Engineer: An arginine stands out on the helical face of our target, the co-chaperone DjlA N-terminal domain-containing protein. The binder is an antibody Fv.

The target sequence is: MFERLFPRRKPDPKPLPQPTPQLALGALLVRVALADRTYRAAEVGQIDRILAQTFGLKPIEAAKLRATCEALERHAPGTPEFAQILREEVPYEDRKALGDAMWSVALADGARDDDEEIQLLAIETALGLSDADMTAAREKALNAL

The starting design is: VH: QVQLQQSGAELVKPGASVKLSCKASGYTFTSYYMYWVKQRPGQGLEWIGEINASSGSTNFNEKFKSKATLTVDKSSSTAYMQLSSLTSEDSAVYYCTRDSAFDYWGQGTLVTVSA VL: DIQMTQSPASLSVSVGETVTITCRASENIHKYLAWYQQKQGKSPQLLVYATAYLFDGVPSRFSGSGSGTQYSLKINSLQSEDFGSYYCQHSYGGTWTFGGGTKLEIK

Here is the predicted structure of the unmutated complex.
């Protein structure tokens, strides 16, 4: 009751961070994992491993980065905008490695459906991967089961 | 904003060569593949080949491997296709298009091979 | 090489109708399929890629679907600006083959 008579200013919500290449990468990995609207522990673990390996992070740092990417994915621009950041900032060879990483997330628990496949193809296309390299990434991931 | 501006129409004799250009603007040229597509009236669309604008690496439809040569000039953001040993079968509109999804297309260059 | 069979070759319809254009691949293309529109005297324009993903600015009356060897483009509530030719294209394995095209004529 006293607080209603003297309302305190609530802090403004923090702005979302500007999408860096690290954040754009992580947001795309999260988006792949959420393609069927179910966020599985195996996919979370795989995202953390990829972030840690790619950016030289300790496990706690990778998990914190993934949590930031989850927030960004919920409130940030669509796939073309994340892909544009990576195309501007990341060499083709590293974007190709990202294609491999996205397939490993999609197959982390051995399951795959049509919605995941369509979304993954759309993301790889937006990253500017050649269709030969997209096909090779798919085949490599399936053979590694 | 993305634009692919192609060179003008060509009228050439059988047996000659022609070099077509495609000038890109509005994006980072070296971040995208460039593709070339042929269209003859009533024959539909045929893919000719691709070039990585960063490395210059190419890949071709087998049908065009001895017909077409692809190059880029990174300093002018321009892709080139040379067609050799022209015949009447090479009379067509030739397009450049960007990216594996072919998301933006040039306006096309008409090549007419006439004796 | 993977062959693409597109049907129908031509279609004459009225504004407001719904049309379906189909493509059949000679072998599984694993959803590596795109659709393009070409108006008379103009360059092709991307409508759909990855089977079902609409390109930016494409009206939602367009939709793509399919899997395996069978793919479709559907145009709901046809508009007068939708006339022209439509092409499917596969890109599986890093090679590209276009369908023969469908000429859509508005009555």
């Amino acid at each position: 009751m006293f607080e209603r008579l003297f309302p305190r200013r609530k802090p403004d919500p923090k702005p979302l961070p500007q999408p860096t290449p690290q954040l754009a990468l992580g947001a795309l990995l999260v988006r792949v994992a959420l393609a069927d609207r179910t966020y599985r522990a195996a996919e979370v673990g795989q995202i953390d491993r990829i972030l840690a390996q790619t950016f030289g992070l300790k496990p706690i740092e990778a998990a914190k980065l993934r949590a930031t990417c989850e927030a960004l994915e919920r409130h940030a621009p669509g796939t073309p905008e994340f892909a544009q950041i990576l195309r501007e900032e990341v060499p083709y060879e590293d974007r190709k490695a990202l294609g491999d990483a996205m397939w490993s997330v999609a197959l982390a628990d051995g399951a795959r459906d049509d919605d995941e496949e369509i979304q993954l193809l759309a993301i790889e296309t937006a990253l500017g991967l050649s269709d030969a390299d997209m096909t090779a990434a798919r085949e490599k991931a399936l053979n590694a089961l | 904003q993305v634009q692919l501006q192609q060179s003008g129409a060509e009228l050439v004799k059988p047996g000659a060569s022609v070099k077509l250009s495609c000038k890109a603007s509005g994006y980072t040229f070296t971040s995208y593949y460039m593709y070339w597509v042929k269209q003859r009236p009533g024959q539909g669309l045929e893919w000719i080949g691709e070039i990585n604008a960063s490395s210059g690496s190419t890949n071709f439809n087998e049908k065009f491997k001895s017909k077409a040569t692809l190059t880029v000039d990174k300093s002018s953001s321009t892709a080139y296709m040379q067609l050799s040993s022209l015949t009447s079968e090479d009379s067509a509109v030739y397009y450049c298009t960007r990216d594996s999804a072919f998301d933006y297309w040039g306006q096309g260059t008409l090549v007419t091979v006439s004796a | 090489d993977i062959q693409m069979t597109q049907s129908p070759a031509s279609l004459s319809v009225s504004v407001g109708e719904t049309v379906t254009i189909t493509c059949r691949a000679s072998e599984n293309i694993h959803k590596y399929l795109a659709w393009y529109q070409q108006k008379q005297g103009k360059s092709p324009q991307l409508l759909v890629y990855a089977t079902a993903y609409l390109f930016d600015g494409v009206p939602s009356r367009f939709s793509g679907s399919g899997s395996g060897t069978q793919y479709s483009l559907k145009i709901n509530s046809l508009q007068s600006e939708d006339f022209g030719s439509y092409y499917c294209q596969h890109s599986y394995g890093g090679t590209w083959t276009f369908g023969g095209g469908t000429k859509l004529e508005i009555k």

Analyst: Every structure and outcome here is computed, and none comes from a binding measurement. That arginine is R87. Residues prefixed H: or L: belong to the heavy or light chain, numbered sequentially, and the rest are the target's. Each candidate is compared with the template, the best design so far.

Engineer: L:A52, in CDR-L2, rests against I118. What does L:A52K do?

Analyst: Predicted affinity decreases sharply. The candidate has no reliable pose, so any explanation is inference, but a long, charged lysine probably fits poorly against a hydrophobic isoleucine.

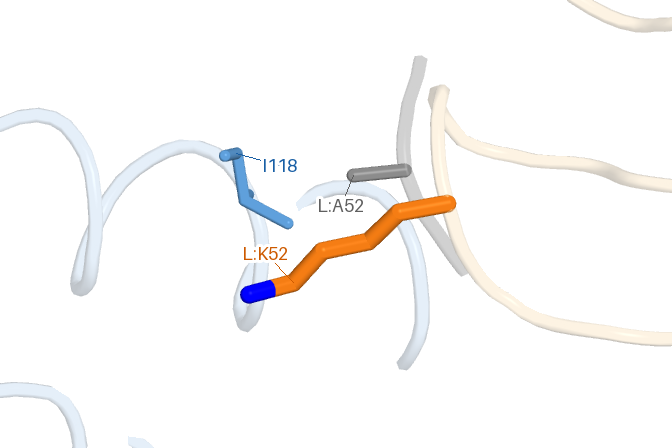
L:A52K beside I118, with the old side chain gray, the new one orange and target residues blue. These views use one predicted model apiece and draw its polar contacts as dashes; a bond that most other predictions lack is treated as absent in the text.

Engineer: In CDR-L3, L:Y92 lies against T135 and hydrogen-bonds to E139. How about L:Y92L?

Analyst: It is expected to reduce affinity greatly, and the binding mode becomes uncertain. Leucine has neither the ring nor the hydroxyl, and either loss could matter.

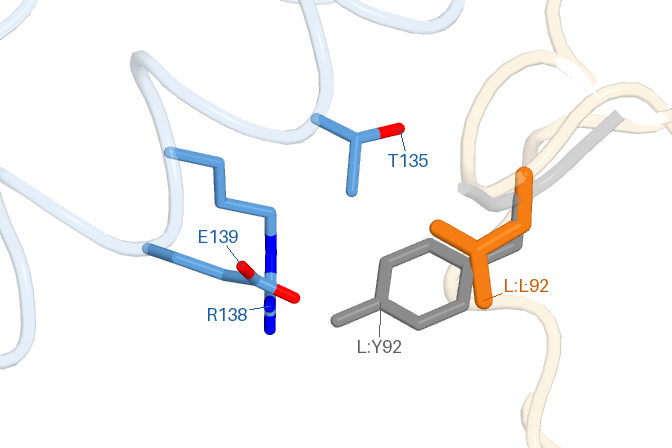
L:Y92L with T135, R138 and E139.

Engineer: L:Y32, in CDR-L1, covers L121, M134 and T135 and hydrogen-bonds to the backbone of the latter two. What happens with L:Y32D?

Analyst: A large decrease in affinity is predicted, with no dependable pose. Aspartate is probably too short to cover that patch, and it brings negative charge near D131.

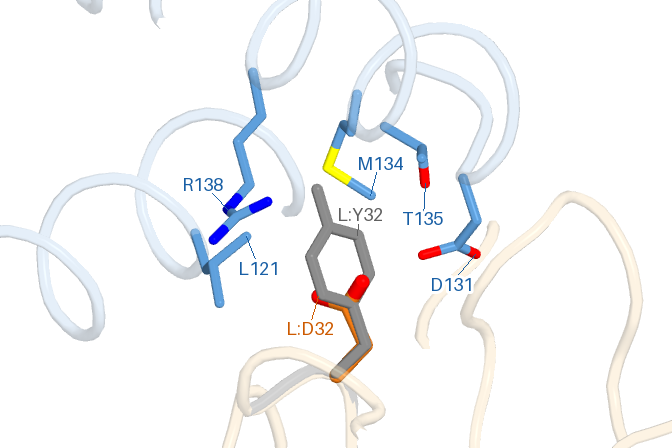
L:Y32D laid onto the template's pose, with L121, D131, M134 and T135.

Engineer: H:N52, in CDR-H2, only grazes the target's Y92. And H:N52G?

Analyst: Predicted affinity decreases steeply, and the complex is poorly defined. So faint a contact doesn't explain that, though glycine may loosen the loop.

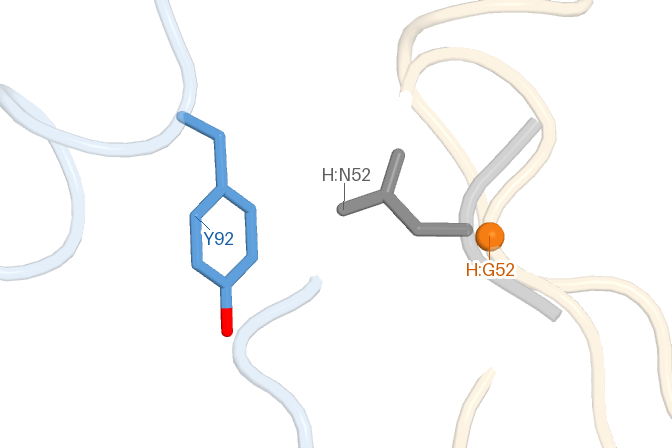
H:N52G near the target's Y92.

Engineer: H:S31, in CDR-H1, touches R87 and hydrogen-bonds with it, while the backbone of L:G93 bonds to T135. What of H:S31L/L:G93D?

Analyst: The pair is expected to reduce affinity substantially. No trustworthy pose emerges. Both substitutions add bulk where a backbone meets the target, but their effects can't be separated.

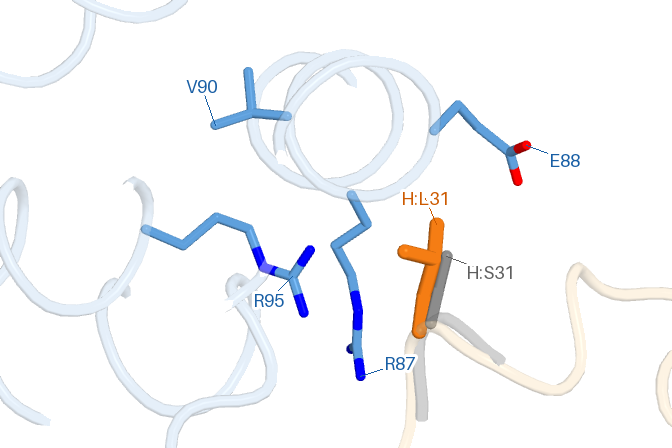
H:S31L laid onto the template's pose, with R87, E88, V90 and R95.

Engineer: H:T28S/L:Y32V changes a threonine that brushes E88, plus the tyrosine over L121, M134 and T135. How does it fare?

Analyst: Predicted affinity decreases by a wide margin, without a clear pose. Valine lacks tyrosine's reach and hydrogen bonding, which makes it a suspect, although H:T28S may contribute.

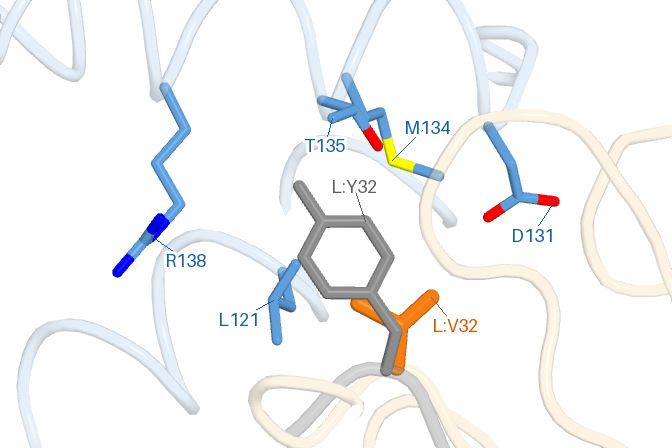
L:Y32V with L121, D131, M134 and T135.

Engineer: L:S91 sits against D131 and hydrogen-bonds to it. What does L:S91H give?

Analyst: Predicted affinity decreases, and the placement is unreliable. Histidine can hydrogen-bond too, but its ring may not fit where the small hydroxyl does.

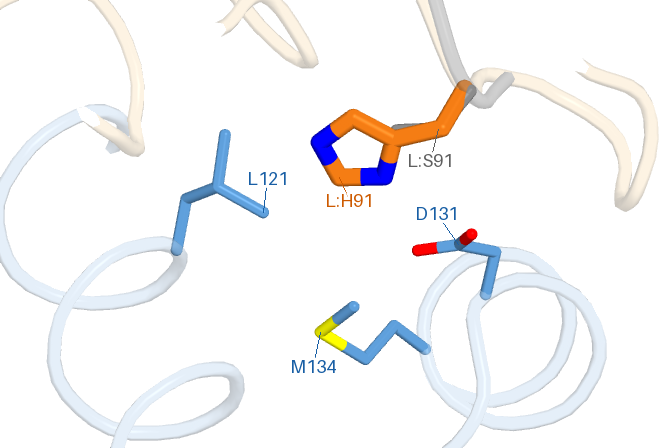
L:S91H with L121, D131 and M134.

Engineer: L:Y53, in CDR-L2, leans on A122. What about L:Y53D?

Analyst: This is expected to reduce affinity markedly. There is no firm pose to inspect, but a short carboxylate seems a poor replacement for a ring over a nonpolar surface.

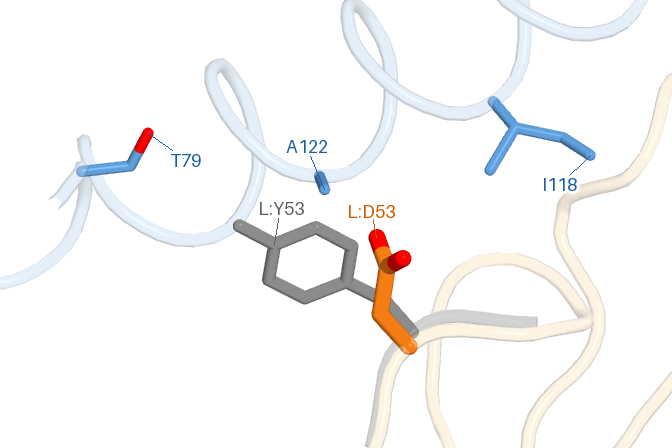
L:Y53D laid onto the template's pose, with T79, I118 and A122.

Engineer: H:E50 scarcely reaches S130, and L:G93 has its backbone bond to T135. What follows from H:E50M/L:G93I?

Analyst: Predicted affinity decreases heavily, with the docking unresolved. A branched isoleucine could distort CDR-L3, or removing the glutamate's charge could matter. The pair doesn't say which.

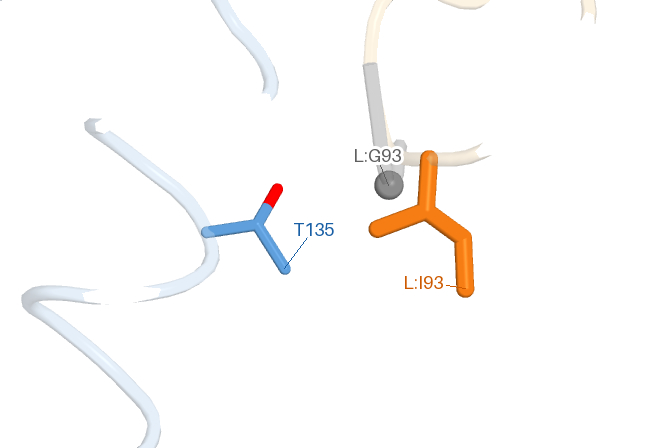
L:G93I laid onto the template's pose, beside T135.

Engineer: In CDR-H3, H:S100 hydrogen-bonds to the backbone of L129. How does H:S100N compare?

Analyst: It is expected to reduce affinity, and it yields no convincing pose. The amide is polar too, but may reach too far for this spot.

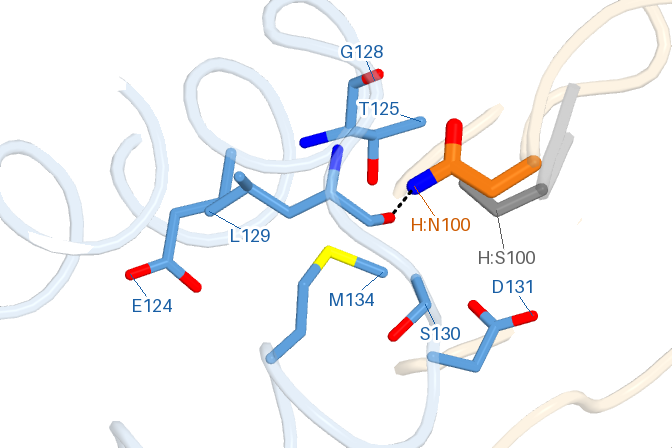
H:S100N with T125, G128, L129, S130 and D131.

Engineer: What about L:G93R alone, at the glycine whose backbone bonds to T135?

Analyst: Predicted affinity decreases sharply, and no pose is well supported. Acidic, hydrophobic and basic replacements all appear in weaker candidates, suggesting a need for glycine's size or flexibility, though only arginine is tested alone.

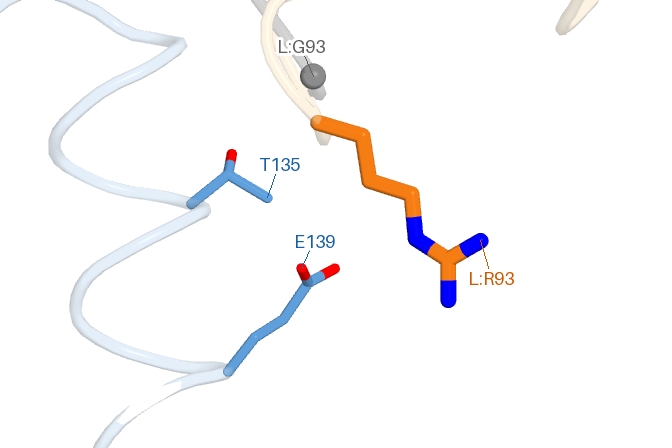
L:G93R with T135 and E139.

Engineer: L:Y32L/L:Y53F replaces the tyrosine over L121, M134 and T135 and the one on A122. What is the result?

Analyst: The pair is expected to reduce affinity greatly, leaving the pose in doubt. Both new side chains are hydrophobic and cannot hydrogen-bond, so lost polar contacts at either position may be responsible.

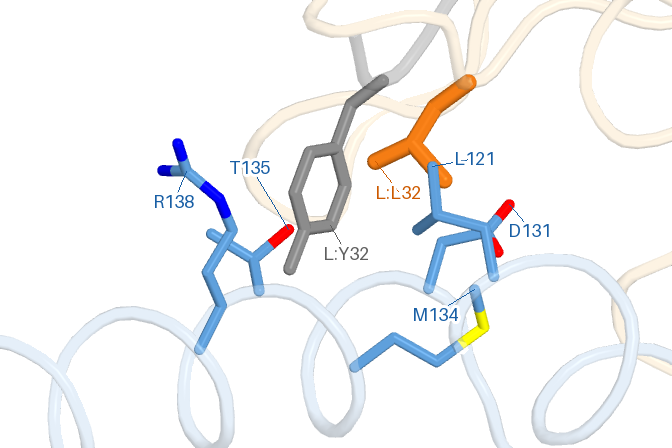
L:Y32L with L121, D131, M134 and T135.

Engineer: L:Y32R/L:Y49F replaces that same CDR-L1 tyrosine and a framework tyrosine lying on A122 and T125. What happens?

Analyst: Predicted affinity increases, and this candidate becomes the template. L:R32 lies along L121 and M134 and hydrogen-bonds to T135 and the M134 backbone, while L:F49 keeps the contacts with A122 and T125. Elsewhere, hydrogen bonds disappear from H:S31 to the R87 backbone, H:S100 to L129, and L:Y92 to E139.

Unlike aspartate, valine or leucine, arginine shares tyrosine's long reach and hydrogen-donating tip, and its charge may suit nearby D131. Still, neither substitution can take the credit alone.

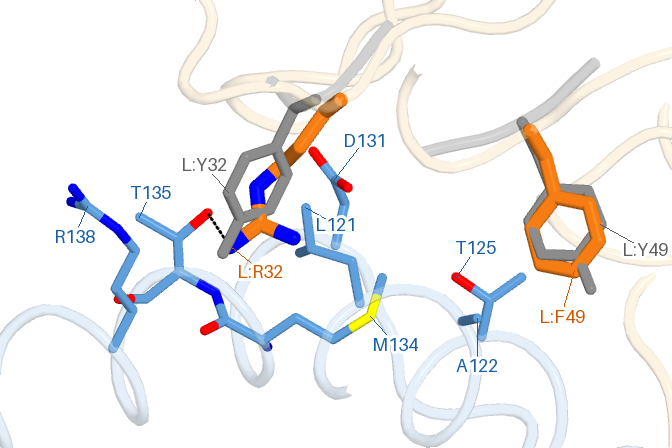
L:Y32R/L:Y49F with L121, A122, T125, D131, M134 and T135.

Engineer: L:K31 lies against D114 and E117 and forms salt bridges with them. What does L:K31H do?

Analyst: Predicted affinity is essentially unchanged, so the template keeps lysine. Histidine hydrogen-bonds to D114 and touches D114, E117 and I118. L:T51 also meets I118, and H:S31 regains contacts with R87. These gains may offset the lost salt bridges.

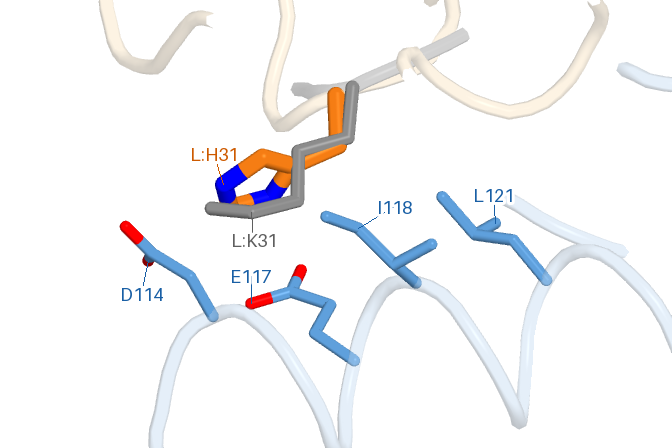
L:K31H with D114, E117, I118 and L121.

Engineer: H:D99, in CDR-H3, forms a salt bridge with R87. And H:D99E?

Analyst: It is expected to enhance affinity, and it joins the template. The salt bridge remains, H:T28 and H:S31 now rest on E88, and H:Y32 hydrogen-bonds to E88. Meanwhile L:K31 loses its close packing on D114 and E117, and L:R32 its bond to the M134 backbone. The extra methylene may let the heavy chain settle toward E88 while still holding R87.

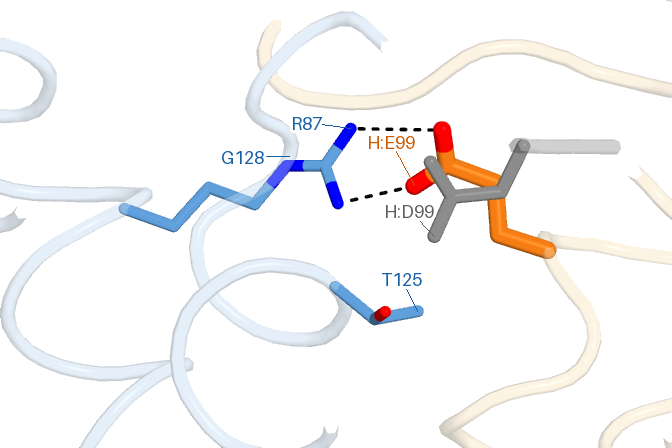
H:D99E with R87, T125 and G128.

Engineer: In this template H:S100 has no consistent contact with the target. What about H:S100T?

Analyst: Predicted affinity increases, and the substitution is carried forward. Threonine has no lasting contact either, but H:A101 and L:F49 pick up packing on T125, and H:F102 on A83. The effect looks indirect. Unlike asparagine, tried on an earlier template, threonine keeps the hydroxyl, and its branch may steady CDR-H3.

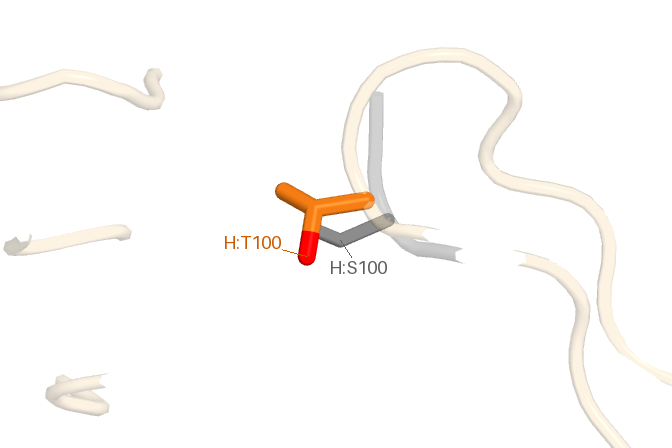
H:S100T, with no target residue close enough to be drawn.

Engineer: H:S31 now touches E88, and its backbone hydrogen-bonds to R87. How does H:S31P fare?

Analyst: Predicted affinity decreases steeply, so serine stays. Proline keeps both contacts, but H:F102 comes away from A83 and Q84, and L:F49 from T125. The local contacts don't explain the loss. Proline's rigid ring may shift how the whole Fv sits.

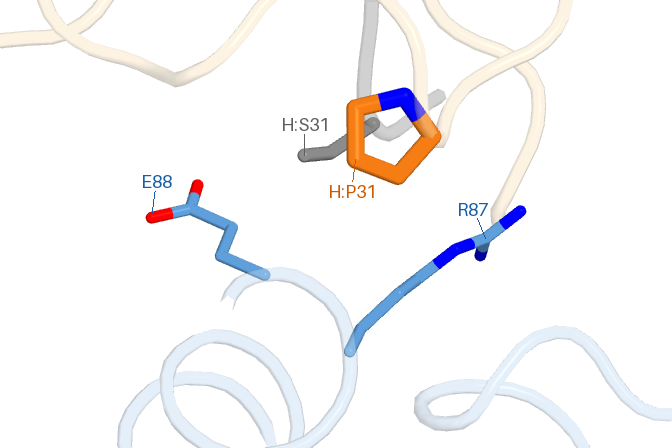
H:S31P with R87 and E88.

Engineer: Which design comes out best overall?

Analyst: The one carrying H:D99E/H:S100T/L:Y32R/L:Y49F. Its predicted affinity is far higher than the starting design's, though the modelled interface has only moderate confidence.

Its sequence is: VH: QVQLQQSGAELVKPGASVKLSCKASGYTFTSYYMYWVKQRPGQGLEWIGEINASSGSTNFNEKFKSKATLTVDKSSSTAYMQLSSLTSEDSAVYYCTRETAFDYWGQGTLVTVSA VL: DIQMTQSPASLSVSVGETVTITCRASENIHKRLAWYQQKQGKSPQLLVFATAYLFDGVPSRFSGSGSGTQYSLKINSLQSEDFGSYYCQHSYGGTWTFGGGTKLEIK

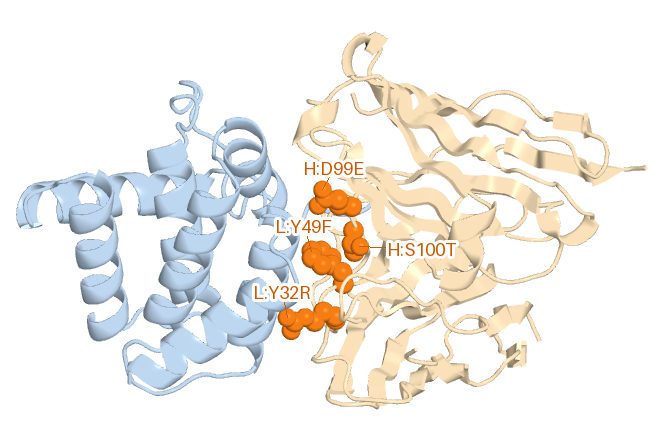
The whole final complex, with the target pale blue, the binder pale orange and the side chains that differ from the start as orange spheres.

Engineer: What does this target want from a binder?

Analyst: The predictions favor complementary charges around a nonpolar helical surface. R87 takes an acid at H:99, preferably glutamate, and a backbone hydrogen bond from H:S31, while E88 accepts hydrogen bonds from H:T28 and H:Y32. L:32 seems to need a long hydrogen donor: in the final model, arginine rests on L121 and forms a salt bridge with D131. L:K31 pairs with E117, though histidine is predicted to serve about as well.

Between those charges, alanines and aromatic rings carry the packing. L:F49, L:A50, L:A52 and L:Y53 cover I118, L121, A122 and T125, with L:Y53 also hydrogen-bonding to T79. H:A101 meets T125 and A126, and H:F102 lies across P80, A83, Q84, R87 and A126, perhaps helped by threonine at H:100.

The predictions also favor keeping H:N52, L:S91, L:Y92 and L:G93, whose backbone ends up bonded to D131. They argue against lysine at L:52, aspartate at L:53, asparagine at H:100, proline at H:31 and aspartate at L:32. Valine or leucine at L:32 and leucine at H:31 look unfavorable too, though those appear only alongside another substitution.